# Nanobody design against POP5

The target is ribonuclease P/MRP protein subunit POP5, from Pentapetalae.

Target sequence: MVGFKNSYMVMEVLLDPNKEISGDDPIVVTQFNISKAIKDGILVNFGECGLASSLGSFQVKYVNPITKLCVMRASRDEYQKIWSSISMVRSIGNCPVLFNLLDLSGKFFKYEAKLACS

Starting nanobody, numbered sequentially: QVQLVESGGGLVQPGGRLRLSCAASGFTDGILFTQWYRQSPGTERELVAAIFRRVDRIDYGDSVKGRFTISRDNAKTTVYLEMNSLKPEDTATYYCSAFYGDDEYWGRGTQVTVSS

Predicted structure:
Amino acid sequence: MVGFKNSYMVMEVLLDPNKEISGDDPIVVTQFNISKAIKDGILVNFGECGLASSLGSFQVKYVNPITKLCVMRASRDEYQKIWSSISMVRSIGNCPVLFNLLDLSGKFFKYEAKLACS
Amino acid sequence: QVQLVESGGGLVQPGGRLRLSCAASGFTDGILFTQWYRQSPGTERELVAAIFRRVDRIDYGDSVKGRFTISRDNAKTTVYLEMNSLKPEDTATYYCSAFYGDDEYWGRGTQVTVSS
């Protein structure tokens, strides 16, 4: 059995400089909020079946709320669906946001020749 | 697999400086980013700094910003943490970690103690 291949997306979250931000709003670039916003976007764009197929492979691995850098894992089979949903996210809470993809890397984390034959 | 070894810890007076090293060996070409964390007894681990391998971005924790600098030596796959203006509050075990694939690898840690 061959292991699944994953892609990693390194992204930054950009705030709309023209958006009026309430003084009540907390900083919303967190691992929970990013994960929720992306999953909600997958649901909107691809329905419950699309979300369910993505849940096994989608994971937020790193979020810095100050620099707004994020690292996300997705299977190579699901990457395009997940990226299209991310690119359509327009806000997190009351903060308008855009995701800017900085790097896309695919690493096969199991050494398939060794692991598949063992 | 990735192996990480920290070094450079020690005892230093307040206001002093140290440089920590995190040497990576093994299949290091696939490392996405390397981090420094620290932990004092009775506290949770705190992010100190992160450096990304393929993206020109560096992150710092709030408590060390402006005093600590993370860098790397691409020729030797070593990540450094330059610590300046050290305070007693910086006393902790400092750990290096790296993400390679689905796995997070950790070193054994190096002790930094800041006291007079």

All structures and binding changes described here were predicted by computation, and none was confirmed by measurement.

## CDR2 and the target's strands

In round 1, F52L greatly strengthened predicted binding. The starting nanobody had no reliable placement on the target, whereas L52 in CDR2 settled against the target's L69 and L102. Leucine probably fitted this hydrophobic patch better than a larger, rigid ring. The swap was kept.

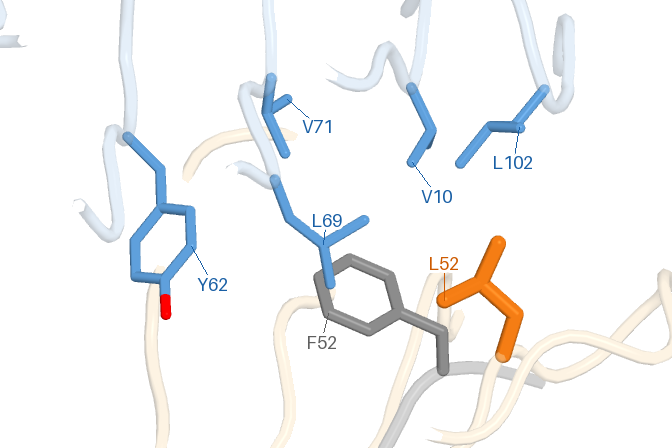
F52L near target V10, Y62, L69, V71 and L102, with the old side chain gray, the new one orange and target residues blue. Dashes in these pictures mark polar contacts in a single prediction; a bond that most other predictions lack is treated as absent in the text.

## Charged and aromatic contacts across the loops

With D59N and D102N applied in round 2, binding was presumably much reduced, and the model could no longer place the binder reliably. D59 in CDR2 had rested on target T67, while D102 in CDR3 had formed salt bridges with target K61 and R73. Losing those charge pairs was a plausible cause, though neither swap was isolated.

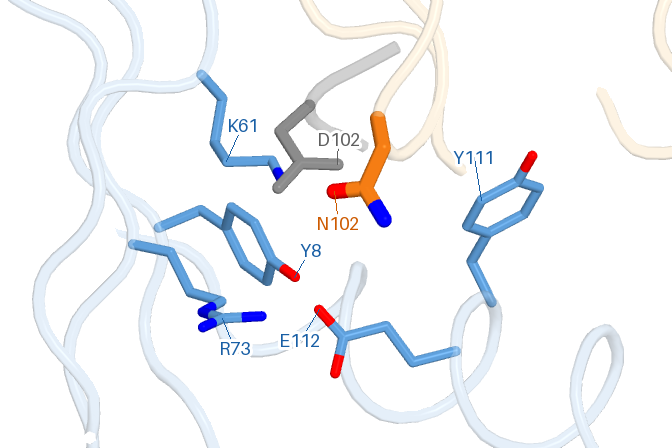
D102N near target Y8, K61 and R73.

Carrying F27N, F33Y and D59P in round 3, the binder formed a far weaker predicted interaction than the best design so far. In CDR1, F27 had made no lasting contact, but F33 had lain against target Y62 and V71. A hydroxyl there, or a proline constraining the backbone beside target T67, might have interfered, but no dependable pose remained to show it.

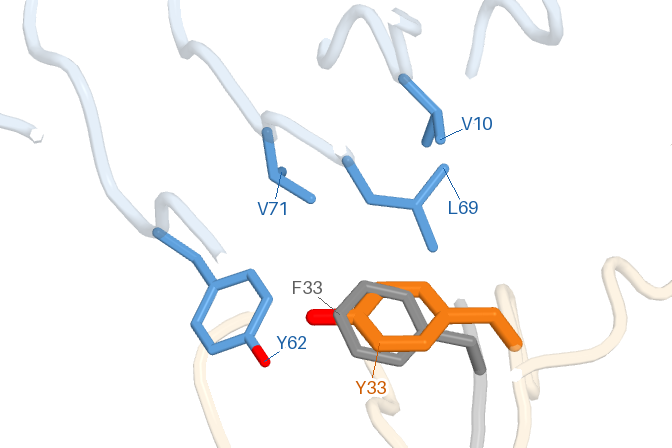
F33Y near target V10, Y62, L69 and V71.

The round 4 variant, with F33P, R54H and D59F, probably bound far less strongly, and its placement was uncertain. It removed the ring at 33, altered the contact with target T67 and replaced the CDR2 arginine that had paired with target D103. The cost could not be assigned to any one swap.

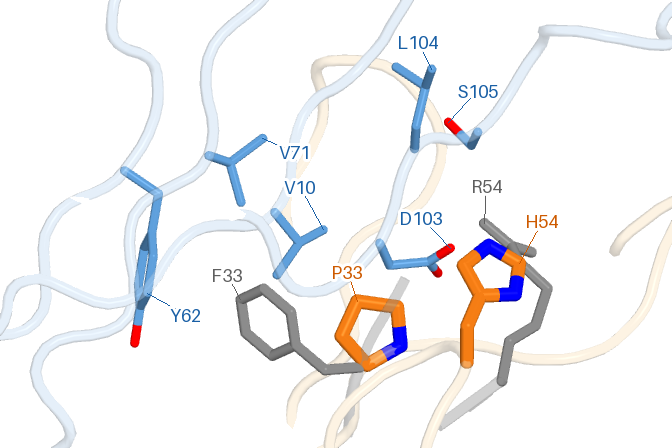
R54H and F33P, laid onto the earlier pose, near target Y62, V71 and D103.

Carrying D29T, Q35R and R54K in round 5, the complex appeared far less stable than the best design so far and had no trustworthy pose. D29 in CDR1 had made no steady contact, and lysine preserved the charge at 54. That cast suspicion on Q35R, which replaced a hydrogen-bond partner of target Y62 with a longer, charged side chain. None of these four variants was kept.

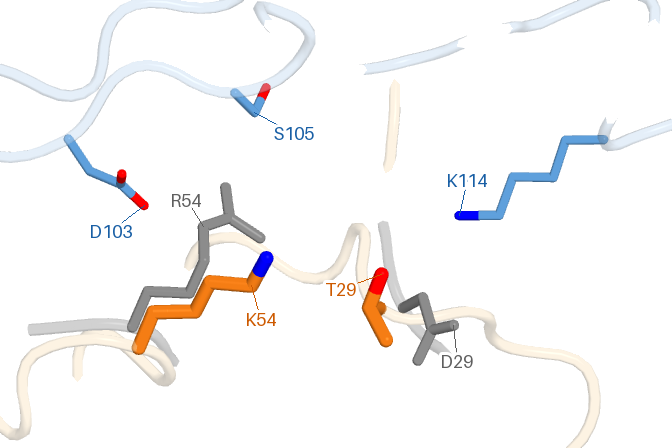
R54K and D29T, laid onto the earlier pose, near target D103, S105 and K114.

## CDR3 beside the target's Y8

In round 6, D102S weakened predicted binding and was dropped. Serine still touched target Y8 and K61, but the salt bridges to K61 and R73 were gone. This single swap suggested that the negative charge mattered, in keeping with round 2.

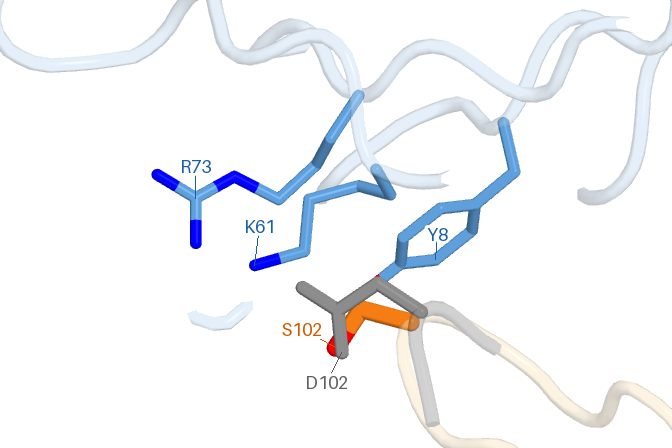
D102S near target Y8, K61 and R73.

With Y100R and G101E applied in round 7, binding was presumably enhanced, and both were carried forward. Neither tyrosine nor arginine at 100 made steady contact. G101 had only grazed target Y8 and V71, whereas glutamate lay against Y8. That added contact may have helped, although the two swaps were not separated.

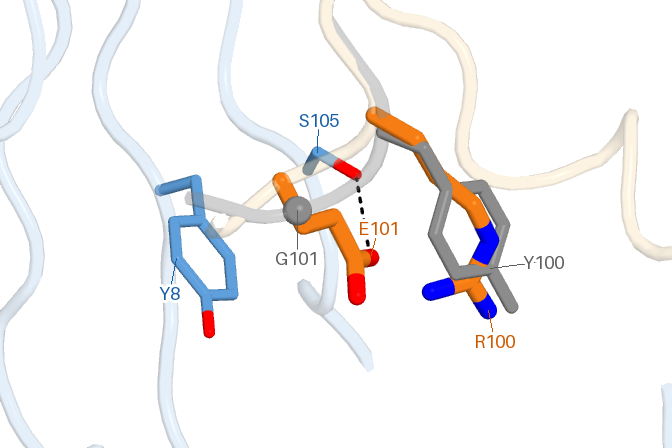
G101E and Y100R near target Y8 and S105.

## The target's central sheet and its edges

Carrying Q35R and L52F in round 8, the binder formed a much weaker predicted interaction than the best design so far and lost its defined placement. Q35 had hydrogen-bonded to target Y62 and N64, and L52 had covered target L69 and L102. Each replacement had already appeared in a poorly placed design, so either might have been too bulky.

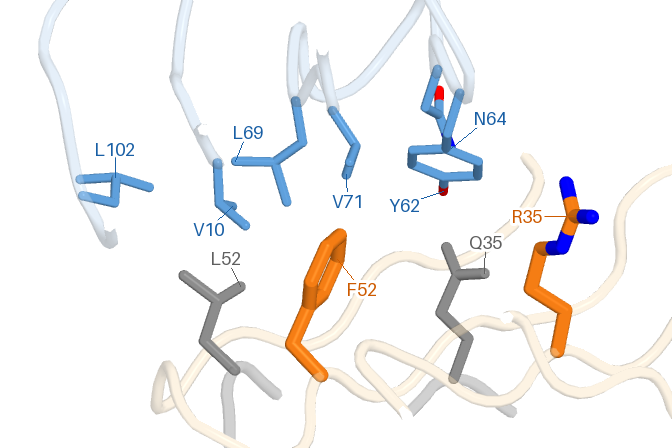
L52F and Q35R near target Y62, N64, L69 and L102.

The round 9 variant, with R57L and E104L, probably bound far less strongly and could not be placed with confidence. R57 in CDR2 had formed a salt bridge with target E12 and a hydrogen bond to the backbone of target T67, neither of which a leucine side chain can supply. E104 in CDR3 had merely brushed target Y62, making R57L the likelier cause.

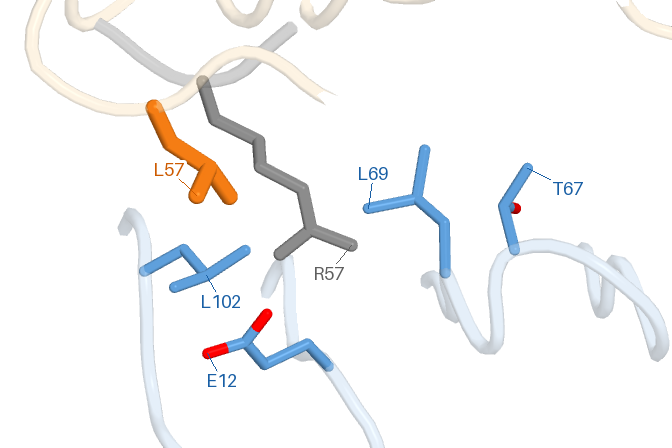
R57L near target E12, T67, L69 and L102.

Carrying L32G in round 10, the complex appeared far less stable than the best design so far. L32 in CDR1 had nestled against target V10 and V71, while glycine made no steady contact, and the pose shifted. The binder's L47, A50 and D59 picked up contacts with target Y62, but the hydrogen bonds from Q35 to Y62 and from Y37 to target N64 broke, and L47 left target I66. The leucine evidently helped hold the whole interface in register.

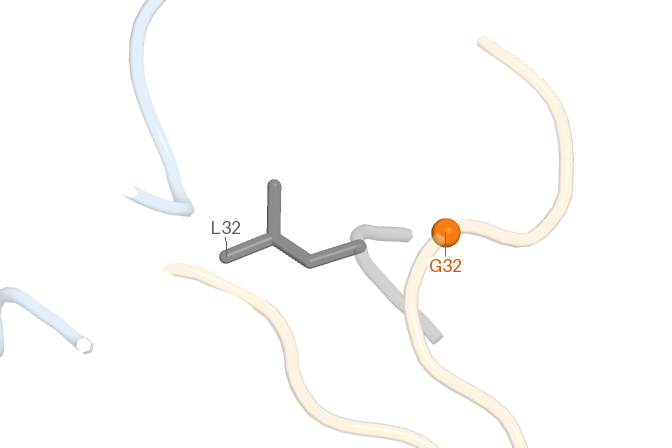
L32G, with the old binder laid onto the new pose and no target residue close enough to draw.

In round 11, D59A with E101M weakened predicted binding. Alanine still touched target T67, methionine still touched target Y8, and R54 gained a hydrogen bond to the backbone of target L104. These contacts did not explain the decline, though the loss of two negative charges may have contributed.

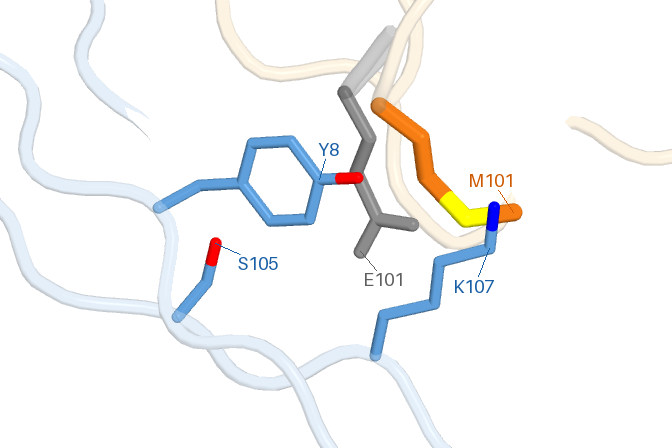
E101M near target Y8, S105 and K107.

With Q35T, L52Y and R54K applied in round 12, binding was presumably much reduced. The shorter threonine lost the hydrogen bonds to target Y62 and N64, tyrosine reached target L69 but not L102, and lysine touched target D103 without a salt bridge. New contacts from F33 to L69 and from V55 to L102 apparently did not compensate. The round 7 design remained the best so far.

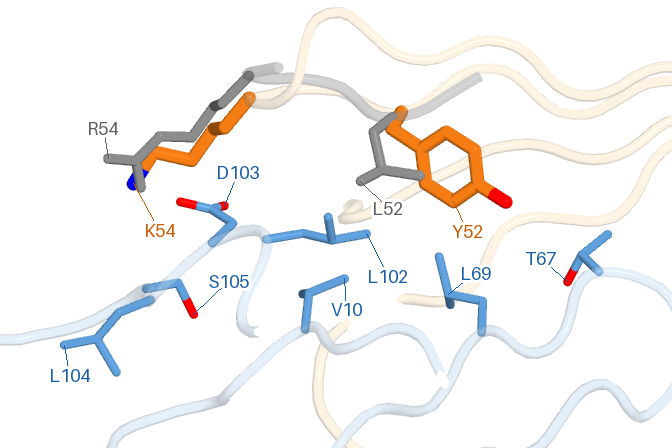
R54K and L52Y near target L69, L102 and D103.

## CDR1 and the neighbouring loops

Carrying T34M in round 13, the binder formed a predicted interaction that roughly matched the best design so far, so the swap was not adopted. Neither side chain at this CDR1 position made steady contact. R54 gained a hydrogen bond to the backbone of target L104, with no evident benefit.

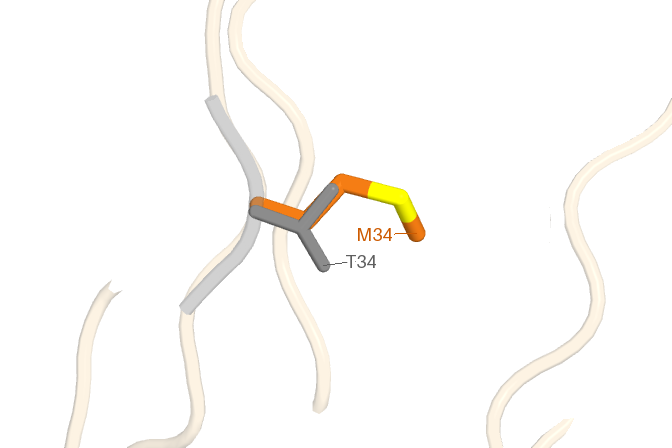
T34M, with no target residue close enough to draw.

The round 14 variant, with V55F, F99D and D102N, probably bound far less strongly; it had no reliable pose and was dropped. V55 in CDR2 had only skimmed target L102 and D103, but F99 in CDR3 had spanned target K61, Y62 and V71. Putting a charge on that largely hydrophobic surface, while removing D102's salt bridges, plausibly undid CDR3's hold.

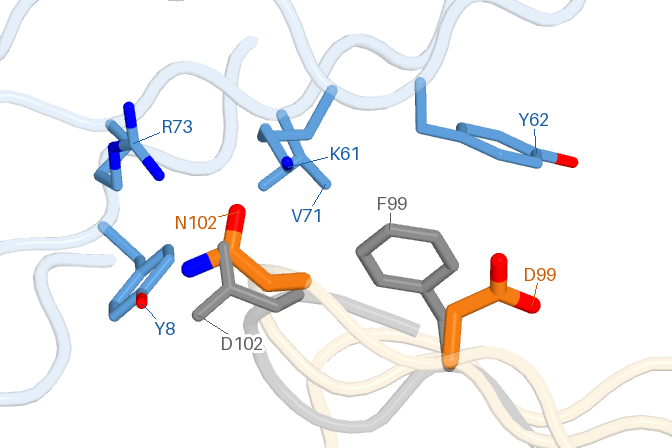
D102N and F99D, laid onto the earlier pose, near target Y8, K61, Y62, V71 and R73.

Carrying F33I, T34M and D56P in round 15, the complex appeared more stable than the best design so far, and all three were kept. I33 retained contact with target Y62 but not V71, while Q35 gained packing against Y62 and R57 against target L69. Positions 34 and 56 made no steady contact before or after. Since T34M alone had been neutral, the gain may have come from a smaller side chain at 33, a proline stiffening CDR2, or the combination.

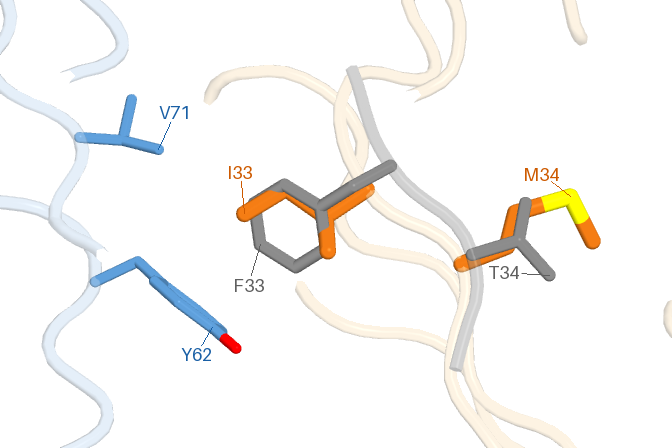
F33I and T34M near target Y62 and V71.

In round 16, R54M left predicted binding about unchanged and was not adopted. Arginine had touched target F109 and formed a salt bridge with target D103, whereas methionine only grazed D103. That salt bridge therefore seemed dispensable here, making its loss a doubtful explanation for rounds 4, 5 and 12.

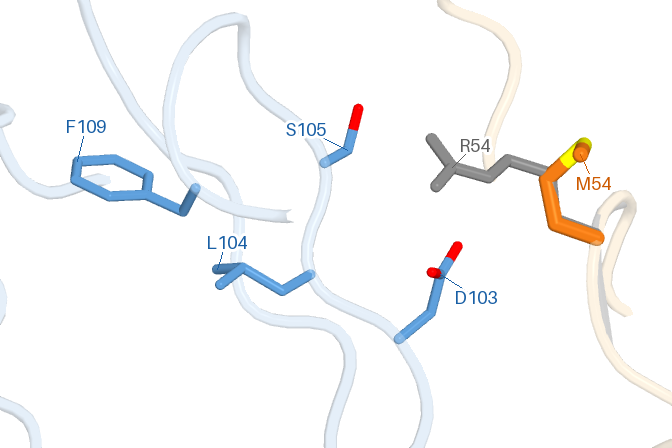
R54M near target D103, L104, S105 and F109.

## What the target wants

The best design overall came from round 15 and carried F33I, T34M, F52L, D56P, Y100R and G101E. It had a confidently modelled interface and was predicted to bind far better than the start.

Final sequence: QVQLVESGGGLVQPGGRLRLSCAASGFTDGILIMQWYRQSPGTERELVAAILRRVPRIDYGDSVKGRFTISRDNAKTTVYLEMNSLKPEDTATYYCSAFREDDEYWGRGTQVTVSS

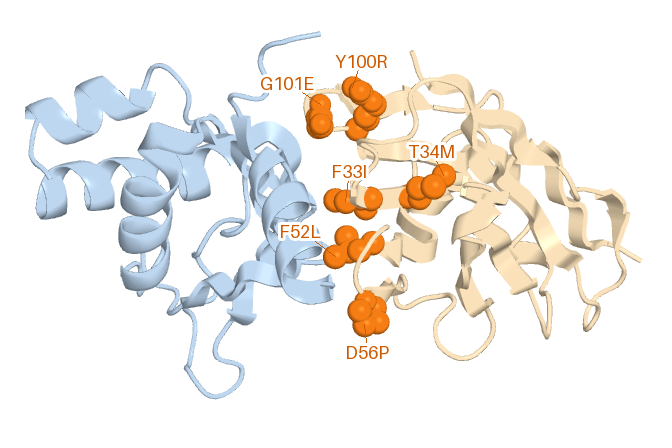
The final complex, with the target pale blue, the binder pale orange and side chains that differ from the start as orange spheres.

The predictions favored hydrophobic cover for the target's V10, Y62, L69, V71 and L102. The clearest evidence was for leucines at binder positions 32 and 52, which were joined by I33 and F99.

Around that core, they favored matched polar partners, best supported by an aspartate at binder position 102 facing target K61 and R73. The final model also paired binder R57 with target E12, Q35 with Y62 and framework Y37 with N64. Binder E101, D59 and L47 rested against target Y8, T67 and I66, respectively. Positions 34 and 54 each tolerated methionine.

The predictions argued against glycine at 32, an aromatic ring at 52 and a neutral residue at 102. Replacing Q35, R57, D59 or F99 also looked unfavorable, although each was changed only alongside other swaps.